Target, the medium/long-chain acyl-CoA thioesterase YigI from Gammaproteobacteria: MGFELVEAGPGSMHGRMVIRDDFMTPIGNMHGGVLSAFCDHMLGTVCYSAMKPGQWAATAEFKINLTAPVVGGVVDAYAEIVNLSRTMAVVRIDLHNNDRVCAVVQGTVMIRDPKPKA

Starting design, a 71-residue minibinder: HRPRKTQREFFEEMLEEAEEKIEEAEEEGDEDVDEVLEEFPSENESGNEVRIVLNLHQAANLARHLLRYLQ

A model of the two together, with the target as the first chain:
């Protein structure tokens, strides 16, 4: 996937995807499935910067609003946990391609505990 | 300039450092571990600066997760 972590803090993350030619359609736009996979990765990954030890995350749903075509170069994703409870996180991601907003994402991530305590 | 670490190598070192410091804090009875943010400066494979500022448990969580992905 060409993923690079750029910055991380509690409940926030800046990740980057370096675009390869096989990510692109014949007309020069990125395949929507590639973008969706990157968004899903960012949704889950940002939660690990805020969850308790032993918890793990599973994406429940997300929506992508495309605002500009994604072309070559890089995609920067800025993910932020908007709300974190014991069982759920709501995450927002802003995506930029070559210094232009190209998508806005909101998703829900389920937070799961390890096996029950005694 | 020093050889660059791969992302996998960086997160392996971050995890090891975090786990060692967590163990040390437990031995000392340090109750403030989760309140202290640690910085894990690095340089990615593209040569750009990477900044990770997380408490030790968060850093370990993130490192474990990313190492599973980077296999």
């Amino acid at each position: 996937m060409g993923f690079e972590l750029v910055e991380a803090g509690p409940g926030s993350m800046h990740g980057r995807m370096v675009i390869r030619d096989d990510f692109m359609t014949p007309i020069g736009n990125m395949h929507g499935g590639v973008l969706s996979a990157f968004c899903d990765h960012m949704l889950g990954t940002v939660c690990y910067s805020a969850m308790k030890p032993g918890q793990w995350a599973a994406t429940a749903e997300f929506k992508i609003n495309l605002t500009a075509p994604v072309v070559g170069g890089v995609v920067d994703a800025y993910a932020e946990i908007v709300n974190l409870s014991r069982t759920m996180a709501v995450v927002r991601i802003d995506l930029h391609n070559n210094d232009r907003v190209c998508a806005v994402v909101q998703g829900t991530v389920m937070i799961r505990d390890p096996k029950p305590k005694a | 300039h020093r050889p660059r670490k791969t992302q996998r190598e960086f997160f392996e070192e971050m995890l090891e450092e975090a786990e060692e410091k967590i163990e040390e804090a437990e031995e000392e009875g340090d109750e403030d571990v989760d309140e202290v943010l640690e910085e894990f400066p690095s340089e990615n494979e593209s040569g750009n600066e990477v900044r990770i500022v997380l408490n030790l448990h968060q850093a370990a969580n993130l490192a474990r997760h990313l190492l599973r992905y980077l296999q």

The site combined a target strand (F3 to G9), nearby P10 and M13, and a helical face (H41, T45, Y48, S49) leading into a loop (A50 to P53). All structures and binding changes described here were predicted by computation, and none was confirmed by measurement.

Strand 2 of the binder paired with the target strand through backbone hydrogen bonds from R51 and V53, while binder helix 2 lay along the target's helical face and loop. Binder Q7 and F11, in helix 1, also reached the target strand. This design was the first baseline, and each trial mutated the best design so far.

## Trial 1: L37->I

Carrying L37->I, the binder was predicted to interact with the target more weakly than the baseline did. Binder L37, in a loop, had rested against target P10, whereas isoleucine kept no lasting contact. The two side chains are equal in size but branch at different carbons, so shape probably mattered here. L37 was kept.

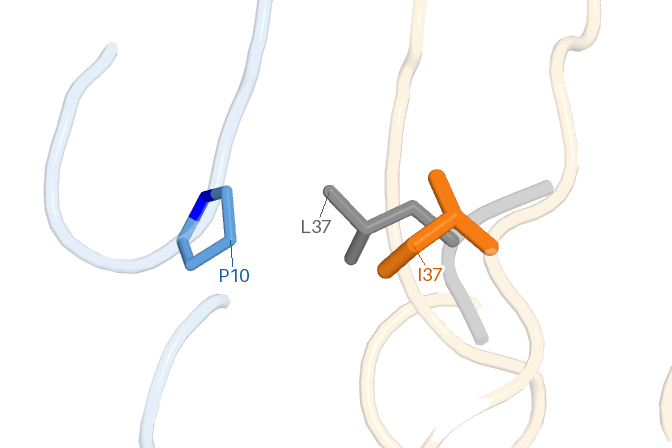
Binder L37->I near target P10, with the old side chain in gray, the new one in orange and the target residue in blue. Throughout, dashed lines are the polar contacts of just the one model drawn; the text goes by what most predictions agree on, which may be fewer bonds.

## Trial 2: V50->I + R51->W + H65->S

Variant V50->I + R51->W + H65->S was modelled as far looser than the baseline. In binder strand 2, V50 had grazed target L5 and V6, and R51 had paired with the backbone of target V6 and A8. In helix 2, H65 had hydrogen-bonded to target T45 and packed against T45 and Y48. The variant could not be placed reliably, so no single mutation could be blamed, and all were dropped.

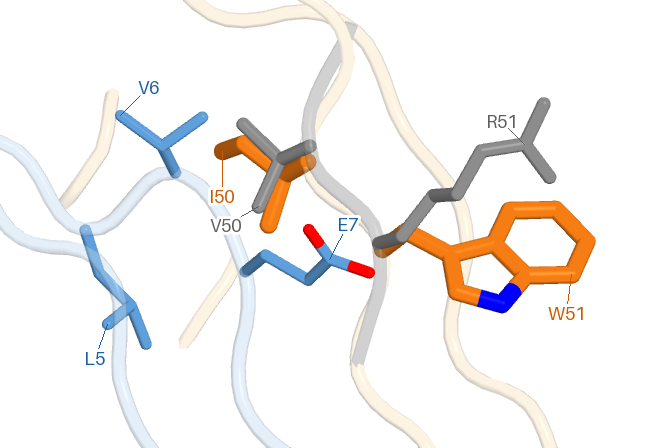
Binder R51->W and V50->I beside target L5, V6 and E7.

## Trial 3: N61->K

Given N61->K, the binder was expected to bind far worse than the baseline. Binder N61, in helix 2, had hydrogen-bonded to the backbone of target M51. No dependable complex emerged with lysine. A long, charged side chain may have fitted poorly against that target loop, though this remained an inference. The baseline stood.

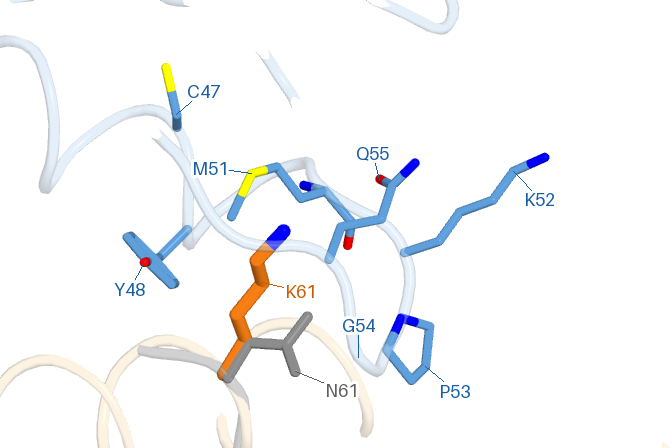
Binder N61->K, overlaid on the earlier design's pose, near target Y48, M51, K52 and P53.

## Trial 4: Q7->N + E49->Q + L54->N

A pass on Q7->N + E49->Q + L54->N showed a large loss in predicted binding against the baseline. Binder Q7 had hydrogen-bonded to the backbone of target F3 and L5. In strand 2, E49 had only brushed target V6, while L54 had packed against target G9, P10 and S49. Shortening Q7 or making L54 polar could each have been costly, but the variant's position was too uncertain to tell. Nothing was carried forward.

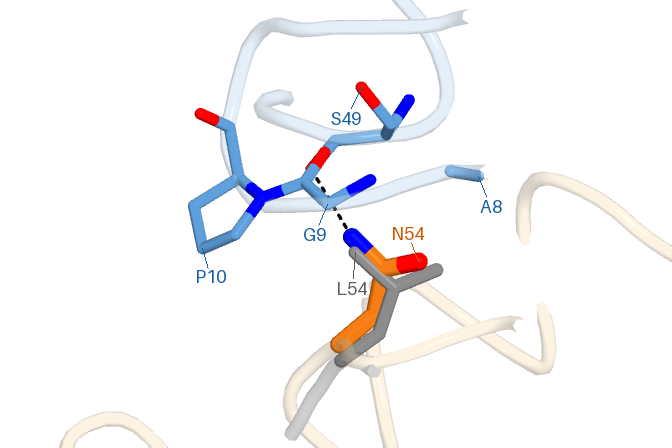
Binder L54->N among target A8, G9, P10 and S49.

## Trial 5: Q58->N + L66->M

Against the baseline, Q58->N + L66->M was predicted to be better. Both positions lay in binder helix 2. Q58 had hydrogen-bonded to the backbone of target S49. The shorter asparagine bonded instead to the backbone of target Y48 and M51, and packed against A50 as well as S49. L66 had leaned on target T45, whereas the flexible methionine reached target F3.

Elsewhere, binder Q7 gained packing with target E4, and binder L62 with target L5 and Y48, while binder N61 lost its bond to target M51. The shorter amide may have matched the target backbone better, but neither mutation was tested alone. Both entered the baseline.

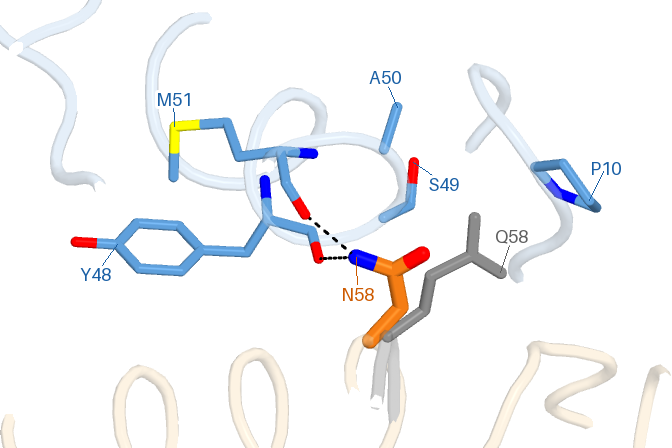
Binder Q58->N beside target Y48, S49, A50 and M51.

## Trial 6: Q7->L + V53->K

Computed against the new baseline, Q7->L + V53->K was negative for binding. Binder Q7 had packed against target E4 and hydrogen-bonded to the L5 backbone. Leucine, whose side chain cannot make that bond, only skimmed target F3. Binder K53 preserved valine's backbone pairing with target A8.

Binder M66 gained contact with target H41, but binder N58 lost its bond to target Y48, and binder L62 and Y69 lost packing with target L5 and F3, respectively. Removal of the Q7 amide was a plausible cause, though it was not isolated. Both mutations were dropped.

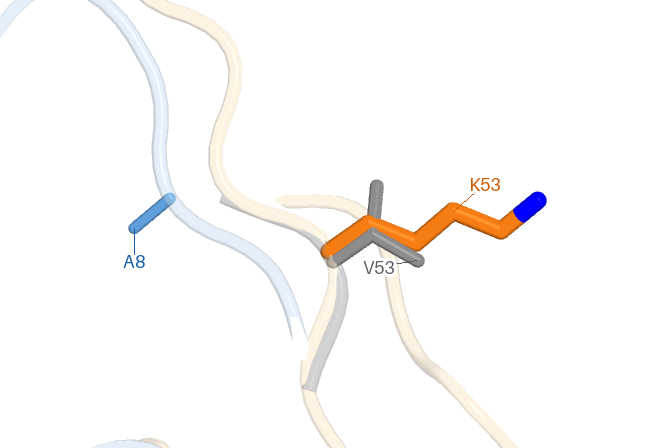
Binder V53->K next to target A8.

## Trial 7: E49->L + H57->Y

Carrying E49->L + H57->Y, the binder formed a far weaker predicted interaction than the baseline. Binder E49 had scarcely met target V6, and H57, in helix 2, had packed against target P53. Tyrosine can generally stack on proline too, so the old contacts offered no clear explanation, and the new ones could not be modelled reliably. The baseline was unchanged.

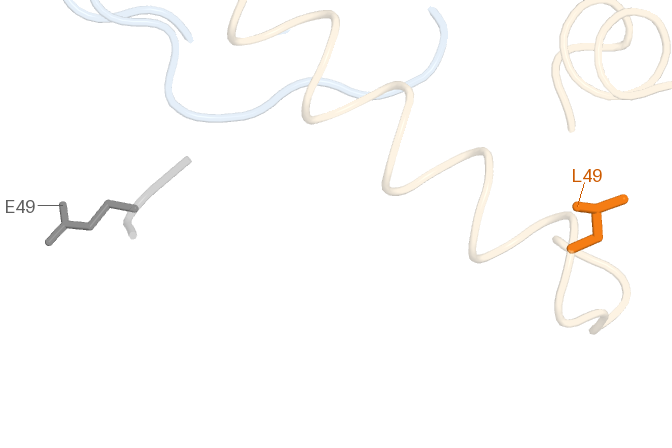
Binder E49->L, overlaid on the earlier design's pose, with no target residue close enough to draw.

## Trial 8: V50->A + R51->D + R68->V

Variant V50->A + R51->D + R68->V was predicted to be much looser than the baseline. Binder V50 and R68 (helix 2) had touched the target only lightly, the latter at Y48. Binder R51, however, had formed a salt bridge with target E7 alongside its backbone pairing. Aspartate would put a negative charge near that glutamate, a possible cause that could not be checked because no credible complex emerged. The set was discarded.

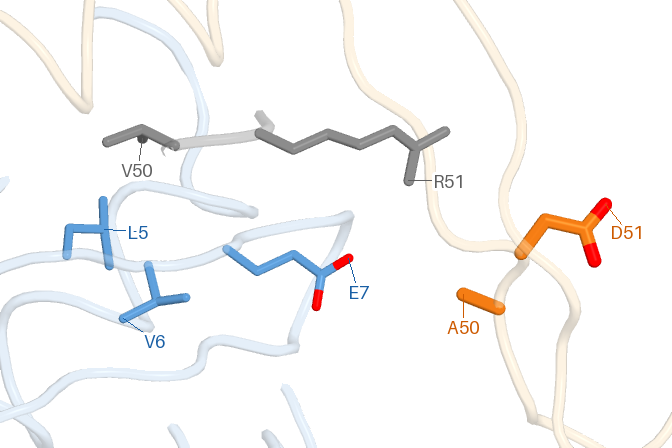
Binder R51->D and V50->A, overlaid on the earlier design's pose, beside target L5, V6 and E7.

## Trial 9: N61->A

Given N61->A alone, the binder was expected to bind far worse than the baseline. By then binder N61 made only glancing contact with target Y48 and the stretch from M51 to G54, yet the alanine variant had no trustworthy placement. Such light contacts did not explain so large a loss. The baseline stood.

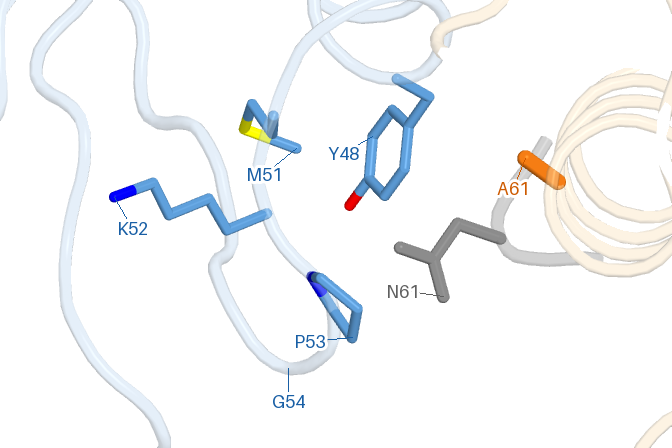
Binder N61->A, overlaid on the earlier design's pose, near target Y48 and M51 to G54.

## Trial 10: Y69->L

A pass on Y69->L suggested that it hurt predicted binding relative to the baseline. Binder Y69, in helix 2, had packed against both target F3 and H41, while leucine merely grazed H41. Binder Q7 and L62 also lost packing with target E4 and L5, respectively. The aromatic ring probably supplied the reach to span the target's strand and helix. Y69 was kept.

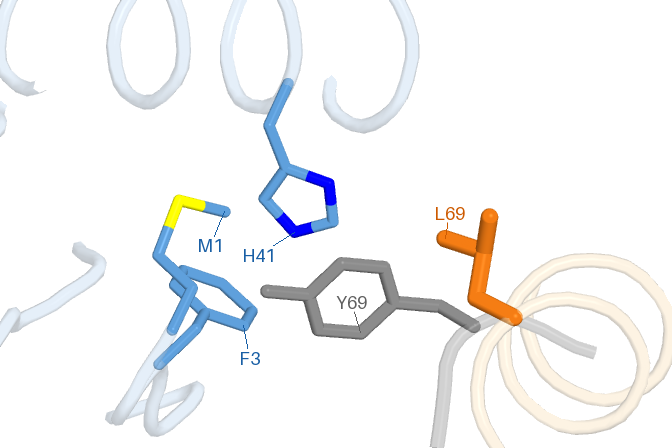
Binder Y69->L near target M1, F3 and H41.

## Trial 11: N61->A + H65->Y

Against the baseline, N61->A + H65->Y was predicted to be far worse. It replaced the lightly engaged binder N61 together with H65, the partner of target T45 and Y48, and left the binding mode unresolved. Since N61->A alone had already caused a large loss on this baseline, the trial said little about tyrosine. The pair was dropped.

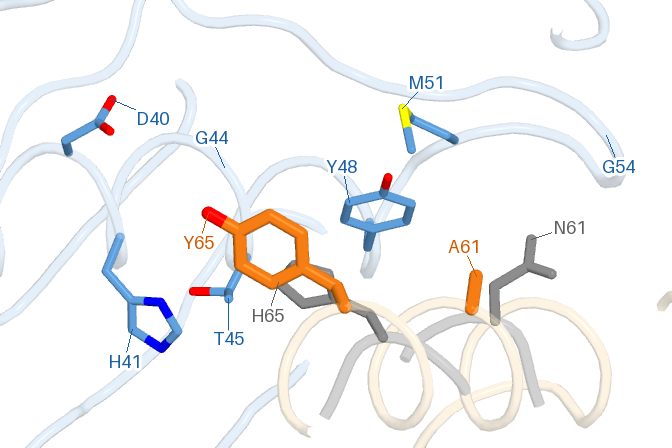
Binder H65->Y and N61->A near target H41, T45, Y48 and M51.

## Trial 12: I52->L + H57->W + N58->I

Computed against the baseline, I52->L + H57->W + N58->I was strongly negative for binding. Binder I52, in strand 2, had packed against target L5 and A8, and binder H57 against target P53. An isoleucine side chain could not reproduce the bonds from binder N58 to the target backbone, and tryptophan added bulk. Either may have contributed, but no reliable structure was available to judge. None was retained.

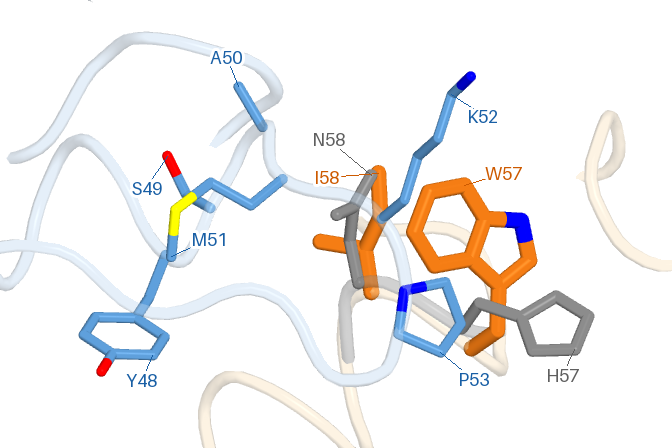
Binder N58->I and H57->W along target Y48 to P53.

## Trial 13: H65->Q

Carrying H65->Q, the binder formed a much weaker modelled interaction than the baseline. Glutamine still packed against target Y48 but lost both the hydrogen bond and the packing with target T45. Binder L62 also lost contact with target Y48. Histidine's rigid ring probably offered a packing surface and a well-placed polar atom together, which a flexible amide did not. H65 was kept.

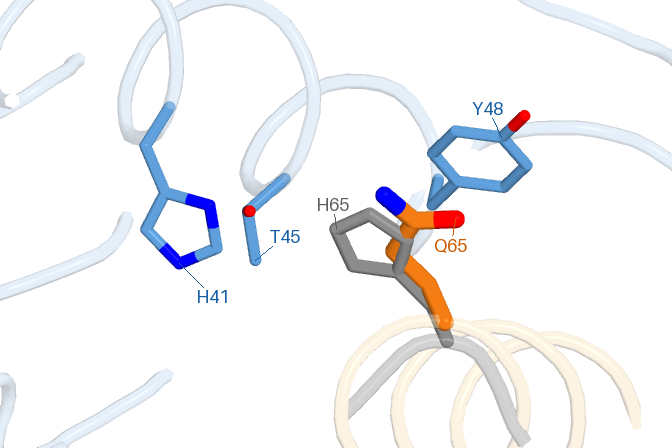
Binder H65->Q facing target H41, T45 and Y48.

## Trial 14: S42->A + I52->V + N61->A

Variant S42->A + I52->V + N61->A was predicted to be tighter than the baseline. Binder position 42, in strand 1, had no stable target contact before or after. The smaller V52 kept packing with target A8 but gave up L5, and A61 only brushed target Y48. Binder L62 also lost contact with target L5.

These contacts did not explain the gain. N61->A had been very damaging alone, so its effect apparently depended on one or both accompanying mutations, perhaps through the binder's own packing. All three entered the baseline.

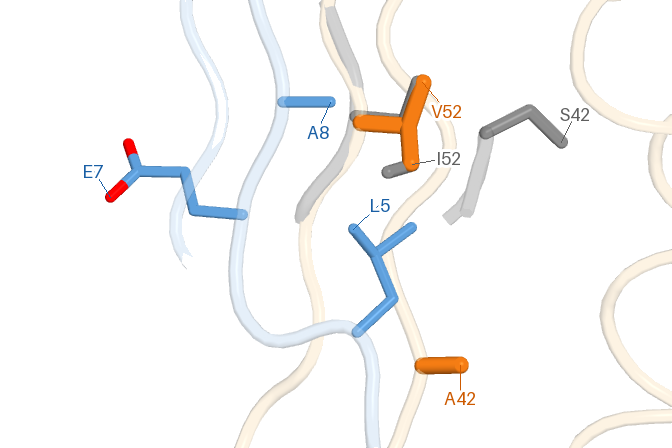
Binder I52->V and S42->A, shown with target L5, E7 and A8.

## Trial 15: S46->E

Given S46->E, the binder was expected to bind better than the updated baseline. Binder S46, in a loop, had made only faint contact with target E4 in that design. Glutamate put a like charge close to E4, which is normally unfavorable. Meanwhile binder L62 regained packing with target L5, and binder Q7 lost a hydrogen bond to the target F3 backbone. The local contact did not account for the improvement, which may have been indirect. E46 was carried forward.

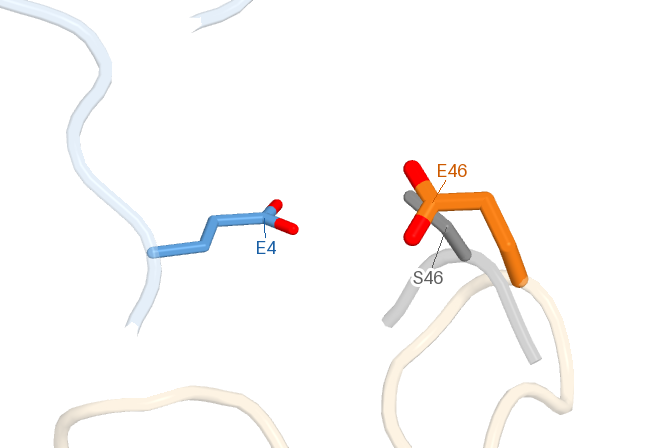
Binder S46->E beside target E4.

## Trial 16: L54->R + H57->M + Y69->K

A pass on L54->R + H57->M + Y69->K showed a steep fall in predicted binding from the baseline. All three binder residues had provided packing: L54 with target G9, P10 and S49, H57 with target P53, and Y69 with target F3 and H41. Charged side chains at two of these patches may have been poorly tolerated, but the variant could not be positioned with confidence and the effects were not separated. The baseline stood.

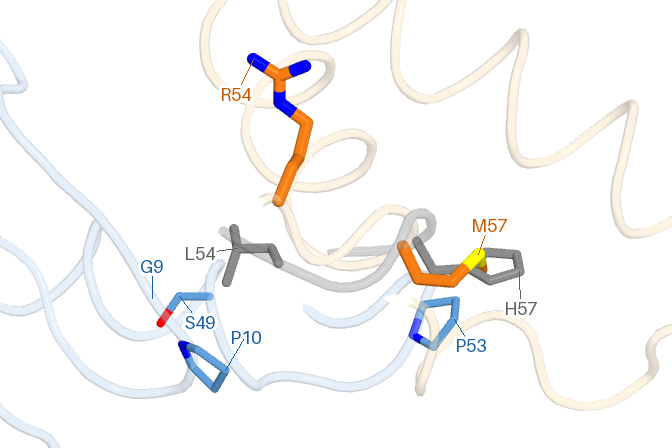
Binder L54->R and H57->M, overlaid on the earlier design's pose, near target G9, P10, S49 and P53.

## Best design

The best design came from trial 15: HRPRKTQREFFEEMLEEAEEKIEEAEEEGDEDVDEVLEEFPAENEEGNEVRVVLNLHNAAALARHMLRYLQ

It carried S42->A + S46->E + I52->V + Q58->N + N61->A + L66->M. Its interface was modelled with confidence, and it was predicted to bind far better than the starting design.

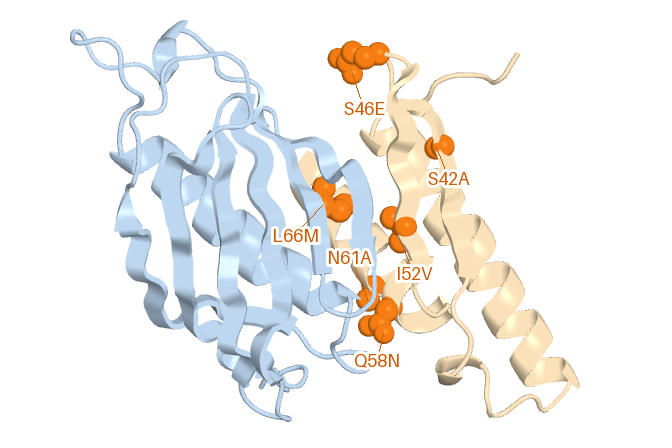
The whole final complex, with the target in pale blue, the binder in pale orange and the side chains changed from the start as orange spheres.

## What the predictions favored

Along the target strand, the predictions favored backbone pairing from binder positions 51 and 53 to target V6 and A8. The best design supported this with arginine at 51 opposite target E7, glutamine at 7 bonding to the target L5 backbone, and nonpolar packing from F11, V52 and L54. Leucine was preferred to isoleucine at binder position 37, against target P10.

In binder helix 2, single mutations gave clear support for rings: histidine at 65 for target T45 and Y48, and tyrosine at 69 for target F3 and H41. The favored helix also had a short amide at 58 for the target backbone, histidine at 57 against target P53, and hydrophobic side chains at 62 and 66, though none of these was tested alone. Glutamate was favored over serine at binder loop position 46 despite the nearby target E4.

The predictions argued against trading those rings for glutamine at 65 or leucine at 69, and against lysine at 61. Alanine at 61 was favored only alongside A42 and V52. On the weaker evidence of combined mutations, they also argued against an acid at binder position 51, a polar or charged residue at 54, and nonpolar replacements for the amides at 7 and 58.